The target is a nuclear transport factor 2 family protein from Actinomycetes: MTGTPSTREIVETFTAARGRNDADSISALLAENVEWHPPYAVRPRPFVGRDRVVKALTGGTTGPILDVDSIKREILETVVDGDTGVVRQLMTATLHSGGEYRNEYCWVYHCADGQIVRLFEYGDSLATARAGFVPLRPGE

The starting binder is a 115-residue nanobody (VHH): QVQLQESGGGLVQAGGSLRLSCAVSGIPANSAVMYWYRQAPGKQRELVAIILRSGLTIYADSAKGRFTISRDNTKNTVYLQMDNLKPEDTAVYYCNADYDGQQYWGQGTQVTVSS

Co-folded model of the target and the binder:
């Protein structure tokens, strides 16, 4: 049996690996020159390259704001069309500042040759800003 | 009740081969994404290989070209064929099933490769 895994298999396996914070499995599913595009207001430039993206996805971006051990992820919906997969995901966590963080994310994945080549992050911008991931005013 | 039982580990000379088995009970093995991981003493657990529900496979860089993951649906068993073994392959090898959003682990089987 030979062939390339389908977009659905890639996206579902990647999403499960993210839910476990499994850096090795995440890395195995990403292209060497993968790009992660966070929302522009959070970070206007993408993370580029497998090692950098793996580090960023496994706690590098969330650890300063969230108690990483409290993070829970639940898949709400997966939609696939051709080489594009979309996952709606509920994330909850405890903020270091106290209180709860809750955000329904929408992740868009582009696949090629059995690997994820680009991933785009969308979510509740108000929740993100209130948590402290981005300044609410310029220069803050 | 999902249960995984690894077997086939042991002591082998460098350059040799072993085949590990993971007997799956409680679910069809092809209904889960199945993984092999390994953990050497003092090191973090690392991925070796994945077999998807479709039967297609993904390998960690350390395993490519030497190791083969496979599945026999009639025996409900997942295998890891390890060829050209090296001392750095010495580890406890674990089978894992990702089924219906939950992870199930076997107890592990020891592989020791002597020079």
């Amino acid at each position: 049996m030979t062939g390339t895994p389908s977009t659905r298999e890639i996206v579902e396996t990647f999403t499960a690996a993210r839910g476990r914070n499994d850096a090795d499995s995440i890395s195995a599913l990403l292209a060497e020159n993968v790009e992660w595009h966070p929302p522009y207001a959070v970070r206007p430039r993408p993370f580029v390259g497998r090692d950098r993206v793996v580090k960023a996805l496994t706690g590098g971006t969330t650890g300063p704001i969230l108690d990483v051990d409290s993070i829970k992820r639940e898949i709400l919906e997966t939609v696939v069309d051709g080489d594009t997969g979309v996952v709606r995901q509920l994330m909850t966590a405890t903020l270091h500042s106290g209180g709860e963080y809750r955000n329904e994310y929408c992740w868009v994945y582009h696949c090629a040759d059995g690997q994820i080549v680009r991933l785009f992050e969308y979510g509740d911008s108000l929740a993100t800003a209130r948590a402290g991931f981005v300044p609410l005013r310029p220069g803050e | 009740q999902v249960q995984l039982q690894e077997s086939g580990g042991g002591l082998v000379q460098a350059g040799g081969s072993l085949r590990l088995s993971c007997a799956v009970s409680g679910i069809p093995a092809n209904s889960a994404v199945m993984y092999w991981y390994r953990q050497a003493p003092g090191k973090q657990r690392e991925l070796v290989a994945i077999i998807l529900r479709s039967g297609l496979t993904i390998y960690a860089d350390s395993a490519k070209g030497r190791f083969t993951i496979s599945r026999d649906n009639t025996k409900n068993t997942v295998y890891l064929q390890m060829d050209n073994l090296k001392p750095e392959d010495t580890a406890v090898y674990y089978c894992n099933a990702d089924y219906d959003g939950q992870q199930y682990w076997g107890q592990g089987t020891q592989v020791t490769v002597s020079s």

Residues are numbered sequentially along each chain, not by an antibody scheme. All structures and binding outcomes here are computed predictions, and none is measured experimentally.

The site spans a helical surface of the target and nearby loops. The binder's CDR2 places L52, L56 and I58 against the target's N-terminal loop and helices, while R53 and S54 engage target E12 and E9, respectively. Binder Y35, Y37, D98 and Q103 surround target R20, and framework L47 lies against target D24 and S25.

## Candidate 1: I50V/L56K

The binder receives I50V/L56K in CDR2, and the predicted outcome is a large decline in binding. In the starting design, I50 grazes target S25 and L56 rests against target M1, G3, T4 and P5. The candidate cannot be placed reliably, so its contacts are unknown. A charge may suit this uncharged loop poorly, or the shorter valine may leave a gap. The starting design is kept.

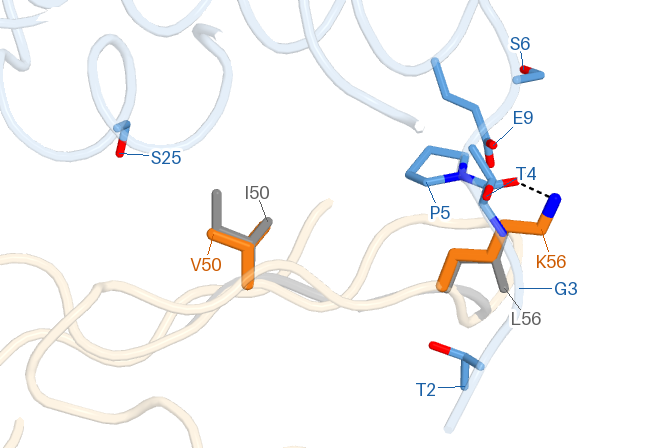
I50V/L56K near target G3, T4, P5 and S25, with old side chains in gray, new ones in orange and target residues in blue. Here and below, any dashes link polar atoms that lie close in one sampled model; the text counts only contacts that most of the models share.

## Candidate 2: R53M/L56Y

R53M/L56Y, also in CDR2, seems to help predicted binding relative to the start. R53 forms a salt bridge with target E12, whereas M53 only brushes target E9. Y56 takes the leucine's place against target T4 and P5. Aromatic rings often stack well on proline, which may outweigh the lost salt bridge, but neither replacement is tested alone. Both are carried forward in the best design so far.

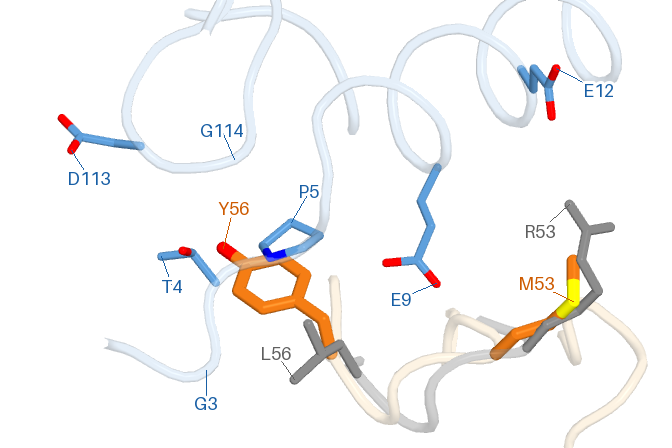
R53M/L56Y with target T4, P5, E9 and E12.

## Candidate 3: L52Q/Q103N

With L52Q/Q103N, predicted binding comes out far weaker than for the best design so far. Beforehand, L52 in CDR2 nestles among target P5, E9 and T13, and Q103 in CDR3 lies along target R20. No dependable arrangement emerges afterward. A polar amide may substitute poorly for leucine, and the shorter asparagine may not reach the arginine. Neither is kept.

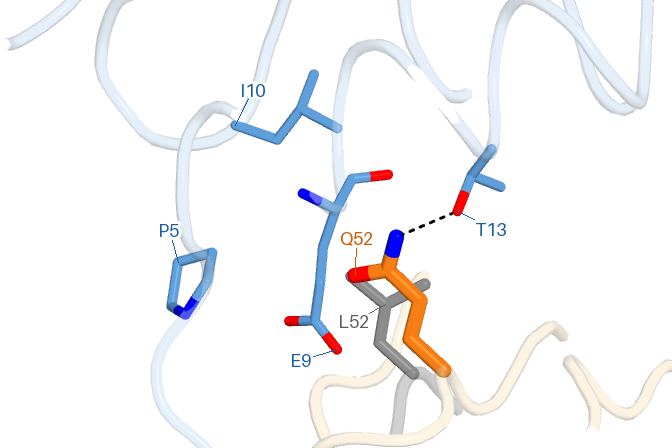
L52Q with target P5, E9, I10 and T13.

## Candidate 4: Y35W/Y56P

After Y35W/Y56P, modelled binding moves sharply downward. In CDR1, Y35 hydrogen-bonds to target R20; W35, lacking the hydroxyl, instead presses against target T13, R20 and S25. P56 still meets target T4 and P5, along with G3. Binder N96 gains a hydrogen bond to target R20, but binder Y37 loses one to target S25 and binder I58 leaves target A28. The bulkier ring or the rigid proline may disturb neighboring contacts, and both are dropped.

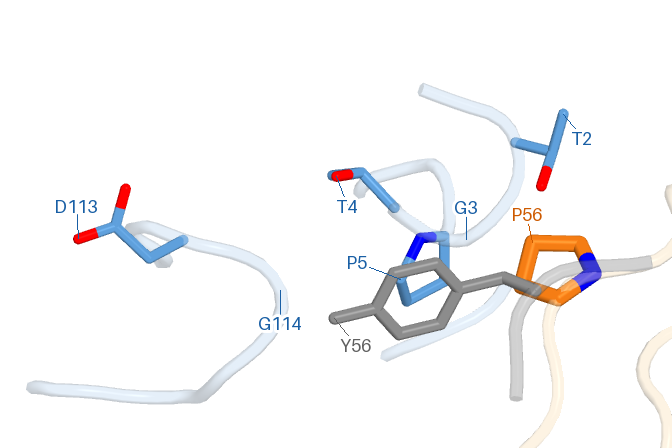
Y56P with target G3, T4 and P5.

## Candidate 5: Y56F/G101S

Predicted target engagement with Y56F/G101S is comparable to that of the best design so far. F56 keeps the tyrosine's contact with target P5 but not T4, and CDR3 position 101 has no lasting contact as either glycine or serine. This suggests that the hydroxyl at position 56 contributes little. The pair is not adopted.

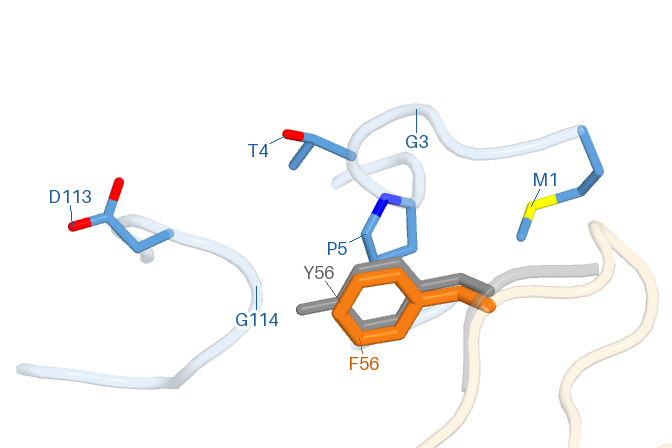
Y56F with target T4, P5 and D113.

## Candidate 6: I58L/Y59L

CDR2 receives I58L/Y59L, and the result is a decline in predicted binding. I58 covers target A28 and L29, while L58 reaches only the latter. The faint contact between Y59 and target A28 also disappears. Binder Y56 gains a hydrogen bond to the backbone of target D113, apparently without compensating. Isoleucine's branching may fit this nonpolar patch better, although losing Y59 could also matter. Both original residues stay.

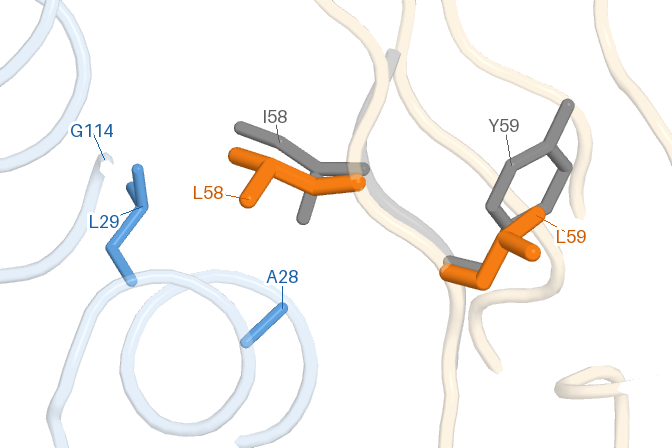
I58L/Y59L with target A28, L29 and G114.

## Candidate 7: I50M/S54T

I50M/S54T appears to hurt computed binding. M50 lies against target S25 and L29, where I50 only skims S25. T54 preserves the serine's backbone and side-chain hydrogen bonds to target E9 and adds packing there. These contacts do not explain the decline, and the pair is set aside.

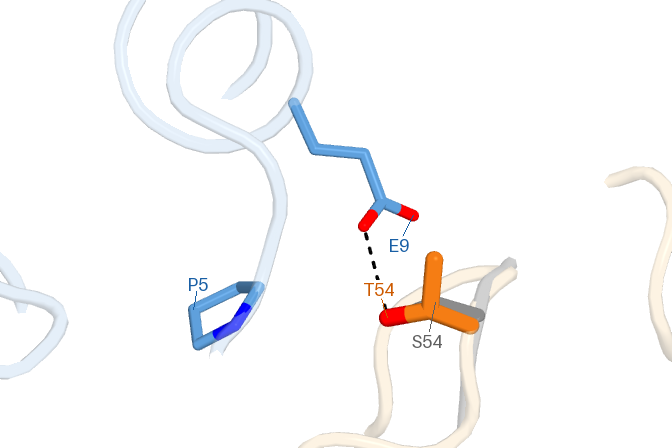
S54T with target P5 and E9.

## Candidate 8: Y35V/L52H

With Y35V/L52H, binding is predicted to be far weaker than for the best design so far. V35 cannot make the tyrosine's hydrogen bond and scarcely reaches target R20. H52 stays against target E9 and hydrogen-bonds to target E12, but gives up the leucine's contacts with target P5 and T13.

The binder also shifts: its V33, Y37 and I50 now meet target A16, R20 and T13, respectively. Hydrogen bonds from binder Y37 to target S25 and binder L47 to target D24 are lost. Binder E46 no longer sits near the like-charged target D24, but that relief seems insufficient. The candidate is discarded.

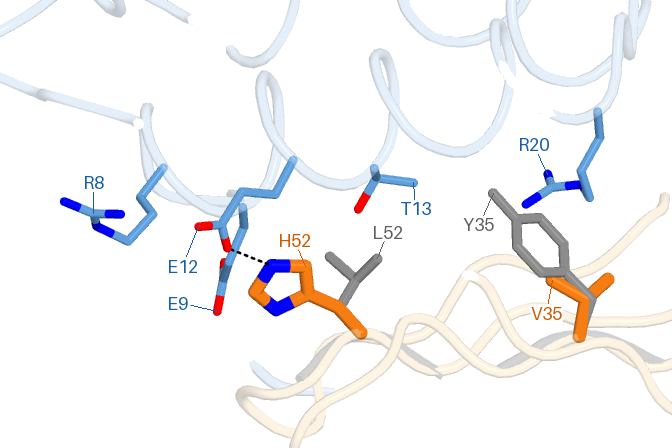
Y35V/L52H with target E9, E12, T13 and R20, the old binder laid onto the new pose.

## Candidate 9: Y35R/S54M

Modelled binding falls steeply after Y35R/S54M. The replaced residues hydrogen-bond to target R20 and E9, respectively, and the candidate's position is uncertain. R35 would plausibly repel the target arginine, while methionine has no hydroxyl to offer the glutamate. Neither is carried forward.

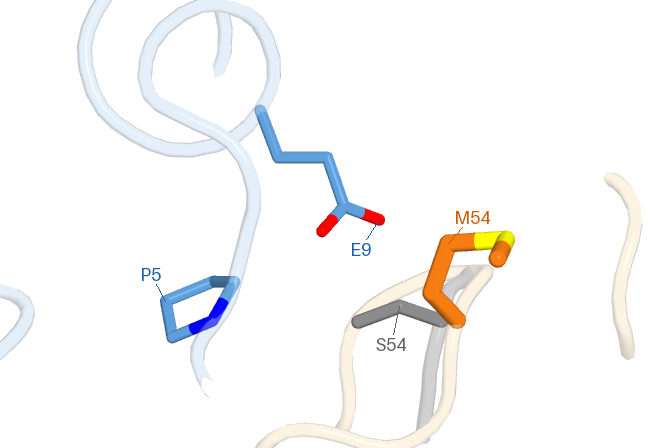
S54M with target P5 and E9, the variant laid onto the earlier design's pose.

## Candidate 10: S54Y/Y56Q

Expected target engagement is greatly reduced by S54Y/Y56Q. The pair removes both the small serine bonded to target E9 and the ring against target T4 and P5, and no trustworthy complex results. Tyrosine has a hydroxyl, but probably holds it too far out to stand in for S54. The best design so far is unchanged.

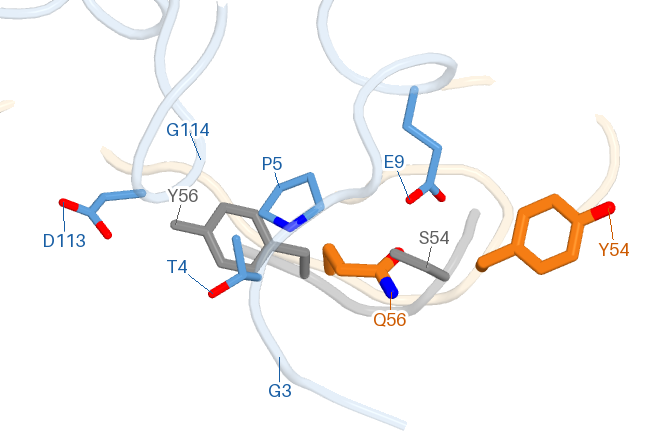
S54Y/Y56Q with target T4, P5 and E9.

## Candidate 11: V33L/Q103D

The replacements V33L/Q103D bring a large decline in predicted binding. Originally, V33 in CDR1 lightly contacts target T13 and Q103 rests against target R20. The new contacts cannot be assigned with confidence. Aspartate might be expected to attract the arginine, but binder D98 already supplies a countercharge, and the larger leucine may crowd the helix. Both are rejected.

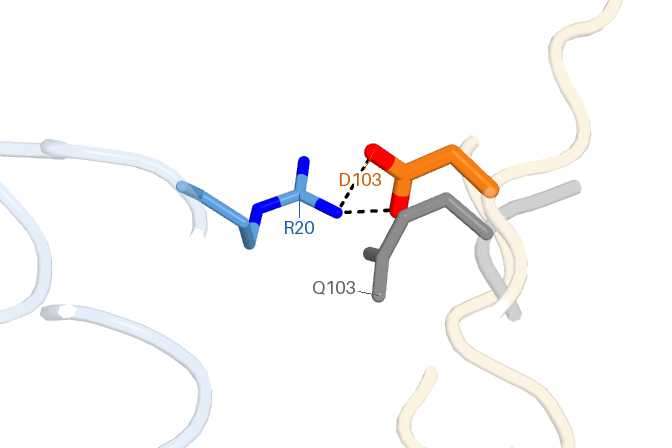
Q103D with target R20.

## Candidate 12: I50V/S54G

I50V/S54G seems to hurt predicted binding severely. I50 has only marginal contact with target S25, whereas S54 holds target E9 through backbone and side chain. The candidate finds no reliable placement. Glycine removes the hydroxyl and may loosen the loop, but I50V also appears in candidate 1 and may share responsibility. Neither is retained.

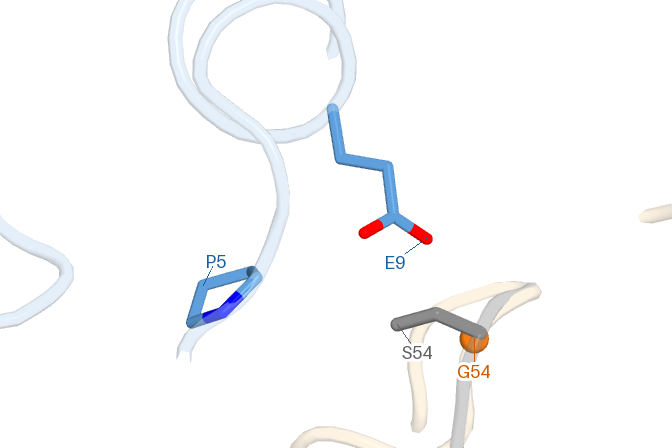
S54G with target P5 and E9.

## Candidate 13: L52S/Y56I

With L52S/Y56I, computed binding comes out much weaker than for the best design so far. L52 and Y56 both contact target P5, and the leucine extends to target E9 and T13. The new complex is too uncertain to interpret. Serine is probably too small and polar to cover that surface, and isoleucine lacks a flat ring for the proline. The pair is dropped.

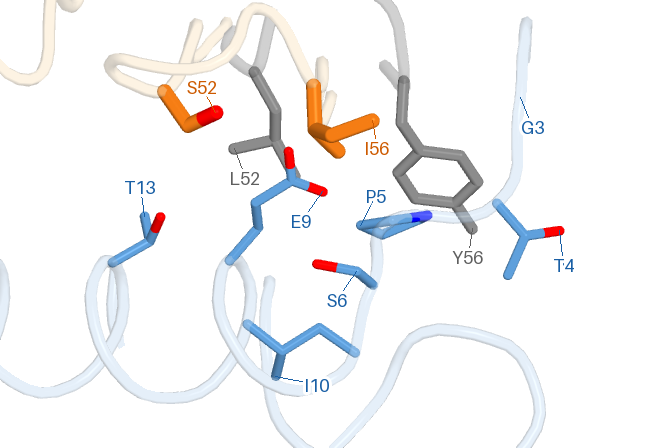
L52S/Y56I with target T4, P5, E9 and T13.

## Candidate 14: V33Q/I58L

After V33Q/I58L, predicted binding moves far downward. V33 sits just within reach of target T13 and I58 lies on target A28 and L29, but their replacements cannot be located reliably. I58L accompanies a smaller decline in candidate 6, which hints that a longer, polar residue at position 33 adds a cost. Neither replacement is kept.

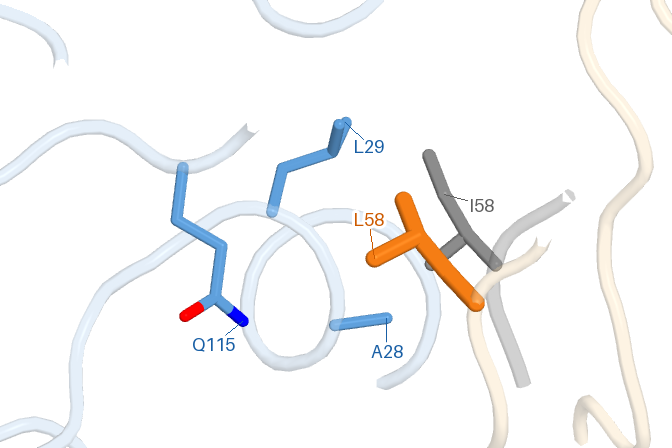
I58L with target A28, L29 and Q115.

## Candidate 15: L52M/S54G

Modelled target engagement is strongly reduced with L52M/S54G. Like leucine, M52 contacts target P5, E9 and T13, but G54 loses the serine's hydrogen bonds to target E9 and hardly meets it. Binder Y56 gains a hydrogen bond to the backbone of target D113, and binder E46 is no longer close to target D24. The lost glutamate bonds are a plausible cause, though not an isolated one. The candidate is not adopted.

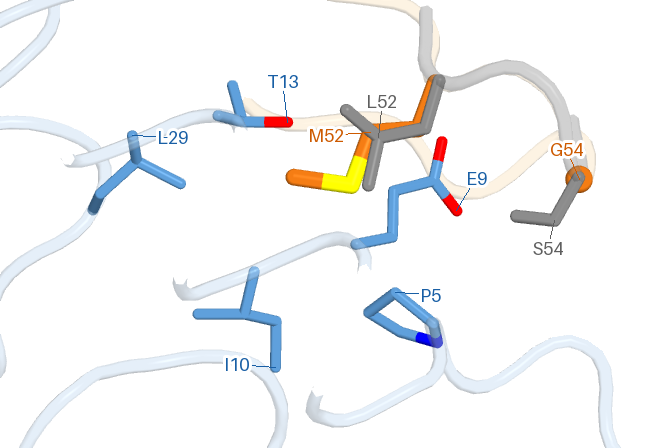
L52M/S54G with target P5, E9 and T13.

## Candidate 16: Y35Q/S54L

Y35Q/S54L is introduced, and predicted binding declines greatly. The hydroxyls that bond to target R20 and E9 are both removed, and the binder's placement becomes unclear. Glutamine can form hydrogen bonds but may lack tyrosine's reach and rigidity, while a leucine side chain can form none. The best design so far stands.

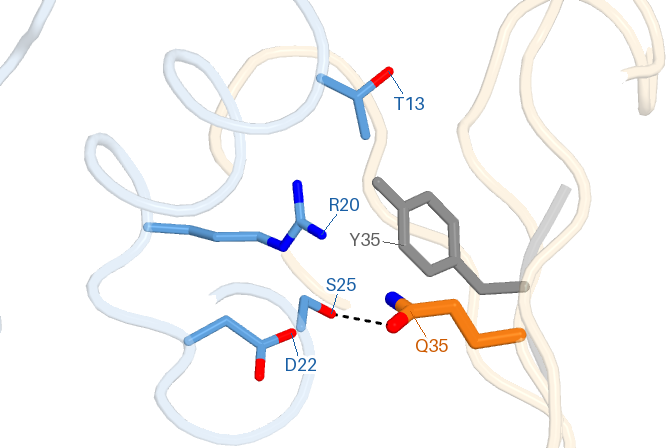
Y35Q with target T13, R20, D22 and S25.

## Candidate 17: T57P/Q102R

T57P/Q102R appears to help predicted binding. Neither position 57 in CDR2 nor position 102 in CDR3 makes a persistent target contact before or after, so contacts do not explain the gain. Proline may stiffen the backbone between binder Y56 and I58, or arginine may complement the acidic target at a distance. Both are carried forward.

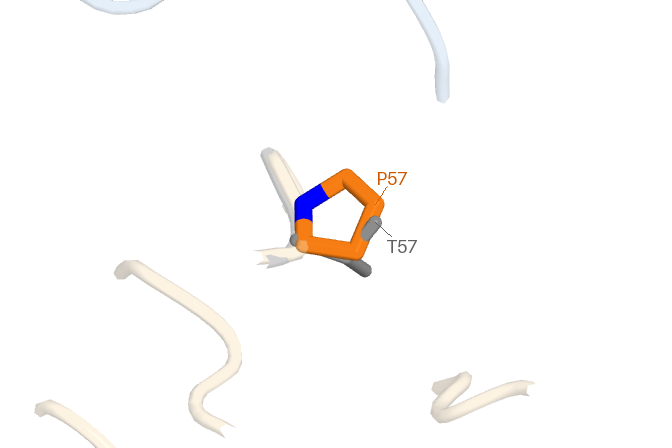
T57P, with no target residue near enough to be drawn.

## Candidate 18: L52F/Y56W

With L52F/Y56W, predicted binding comes out far weaker than for the best design so far. F52 keeps the leucine's contacts and adds target L29. W56 stays on target T4 and P5, trading G3 for D113, and binder M53 settles against target E9. However, binder S54 loses its hydrogen bonds to target E9, and binder Y35 loses its bond to target R20. The larger rings seem to add packing at the expense of polar contacts, and both are discarded.

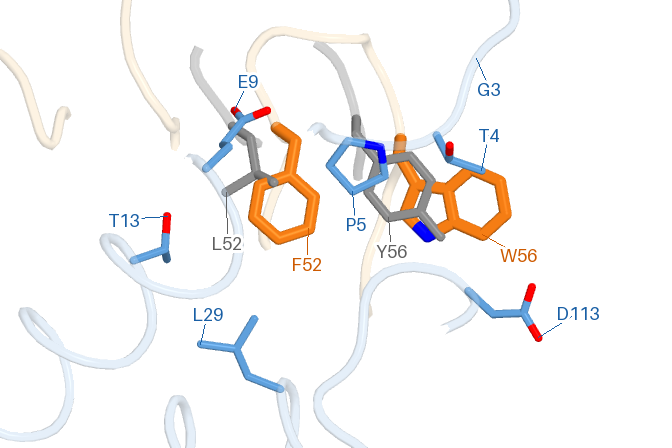
L52F/Y56W with target T4, P5, E9, T13, L29 and D113.

## Final design and target preferences

The best design overall is candidate 17, which carries R53M/L56Y/T57P/Q102R: QVQLQESGGGLVQAGGSLRLSCAVSGIPANSAVMYWYRQAPGKQRELVAIILMSGYPIYADSAKGRFTISRDNTKNTVYLQMDNLKPEDTAVYYCNADYDGRQYWGQGTQVTVSS

Its predicted binding is far better than that of the start, and its interface is modelled with confidence.

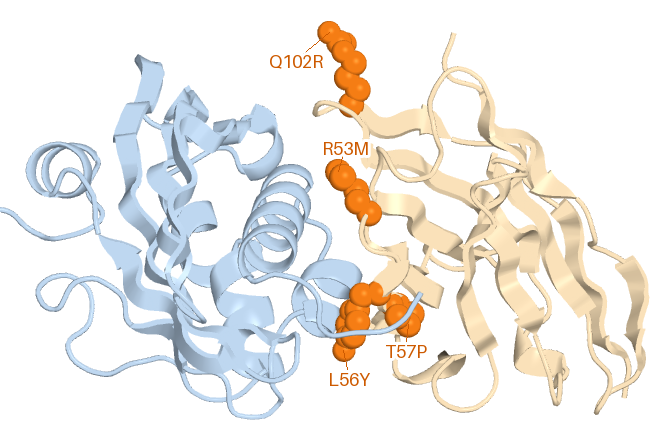
The whole final complex, with the target in pale blue, the binder in pale orange and side chains that differ from the start as orange spheres.

The predictions favor a closely fitted CDR2: leucine at 52 against target P5, E9 and T13, a small hydroxyl-bearing serine at 54 for target E9, and isoleucine at 58 on target A28 and L29. At 56 they favor tyrosine against the target's N-terminal loop, with phenylalanine apparently comparable.

Around target R20, the favored design keeps a hydrogen bond from Y35, a salt bridge from D98 and packing from Q103. Framework Y37 hydrogen-bonds to target D22 and S25, and the backbone contact of L47 holds target D24, although binder positions 37, 47 and 98 are never varied. Binder P57 and R102 are favored together without steady contacts of their own.

Because replacements come in pairs, preferences at single positions remain inferences. The predictions argue against polar or bulkier residues at 52, glycine or large residues at 54, longer side chains at 33 and loss of the tyrosine at 35. They favor preserving the hydrogen bonds to target E9 and R20 over adding packing that displaces them.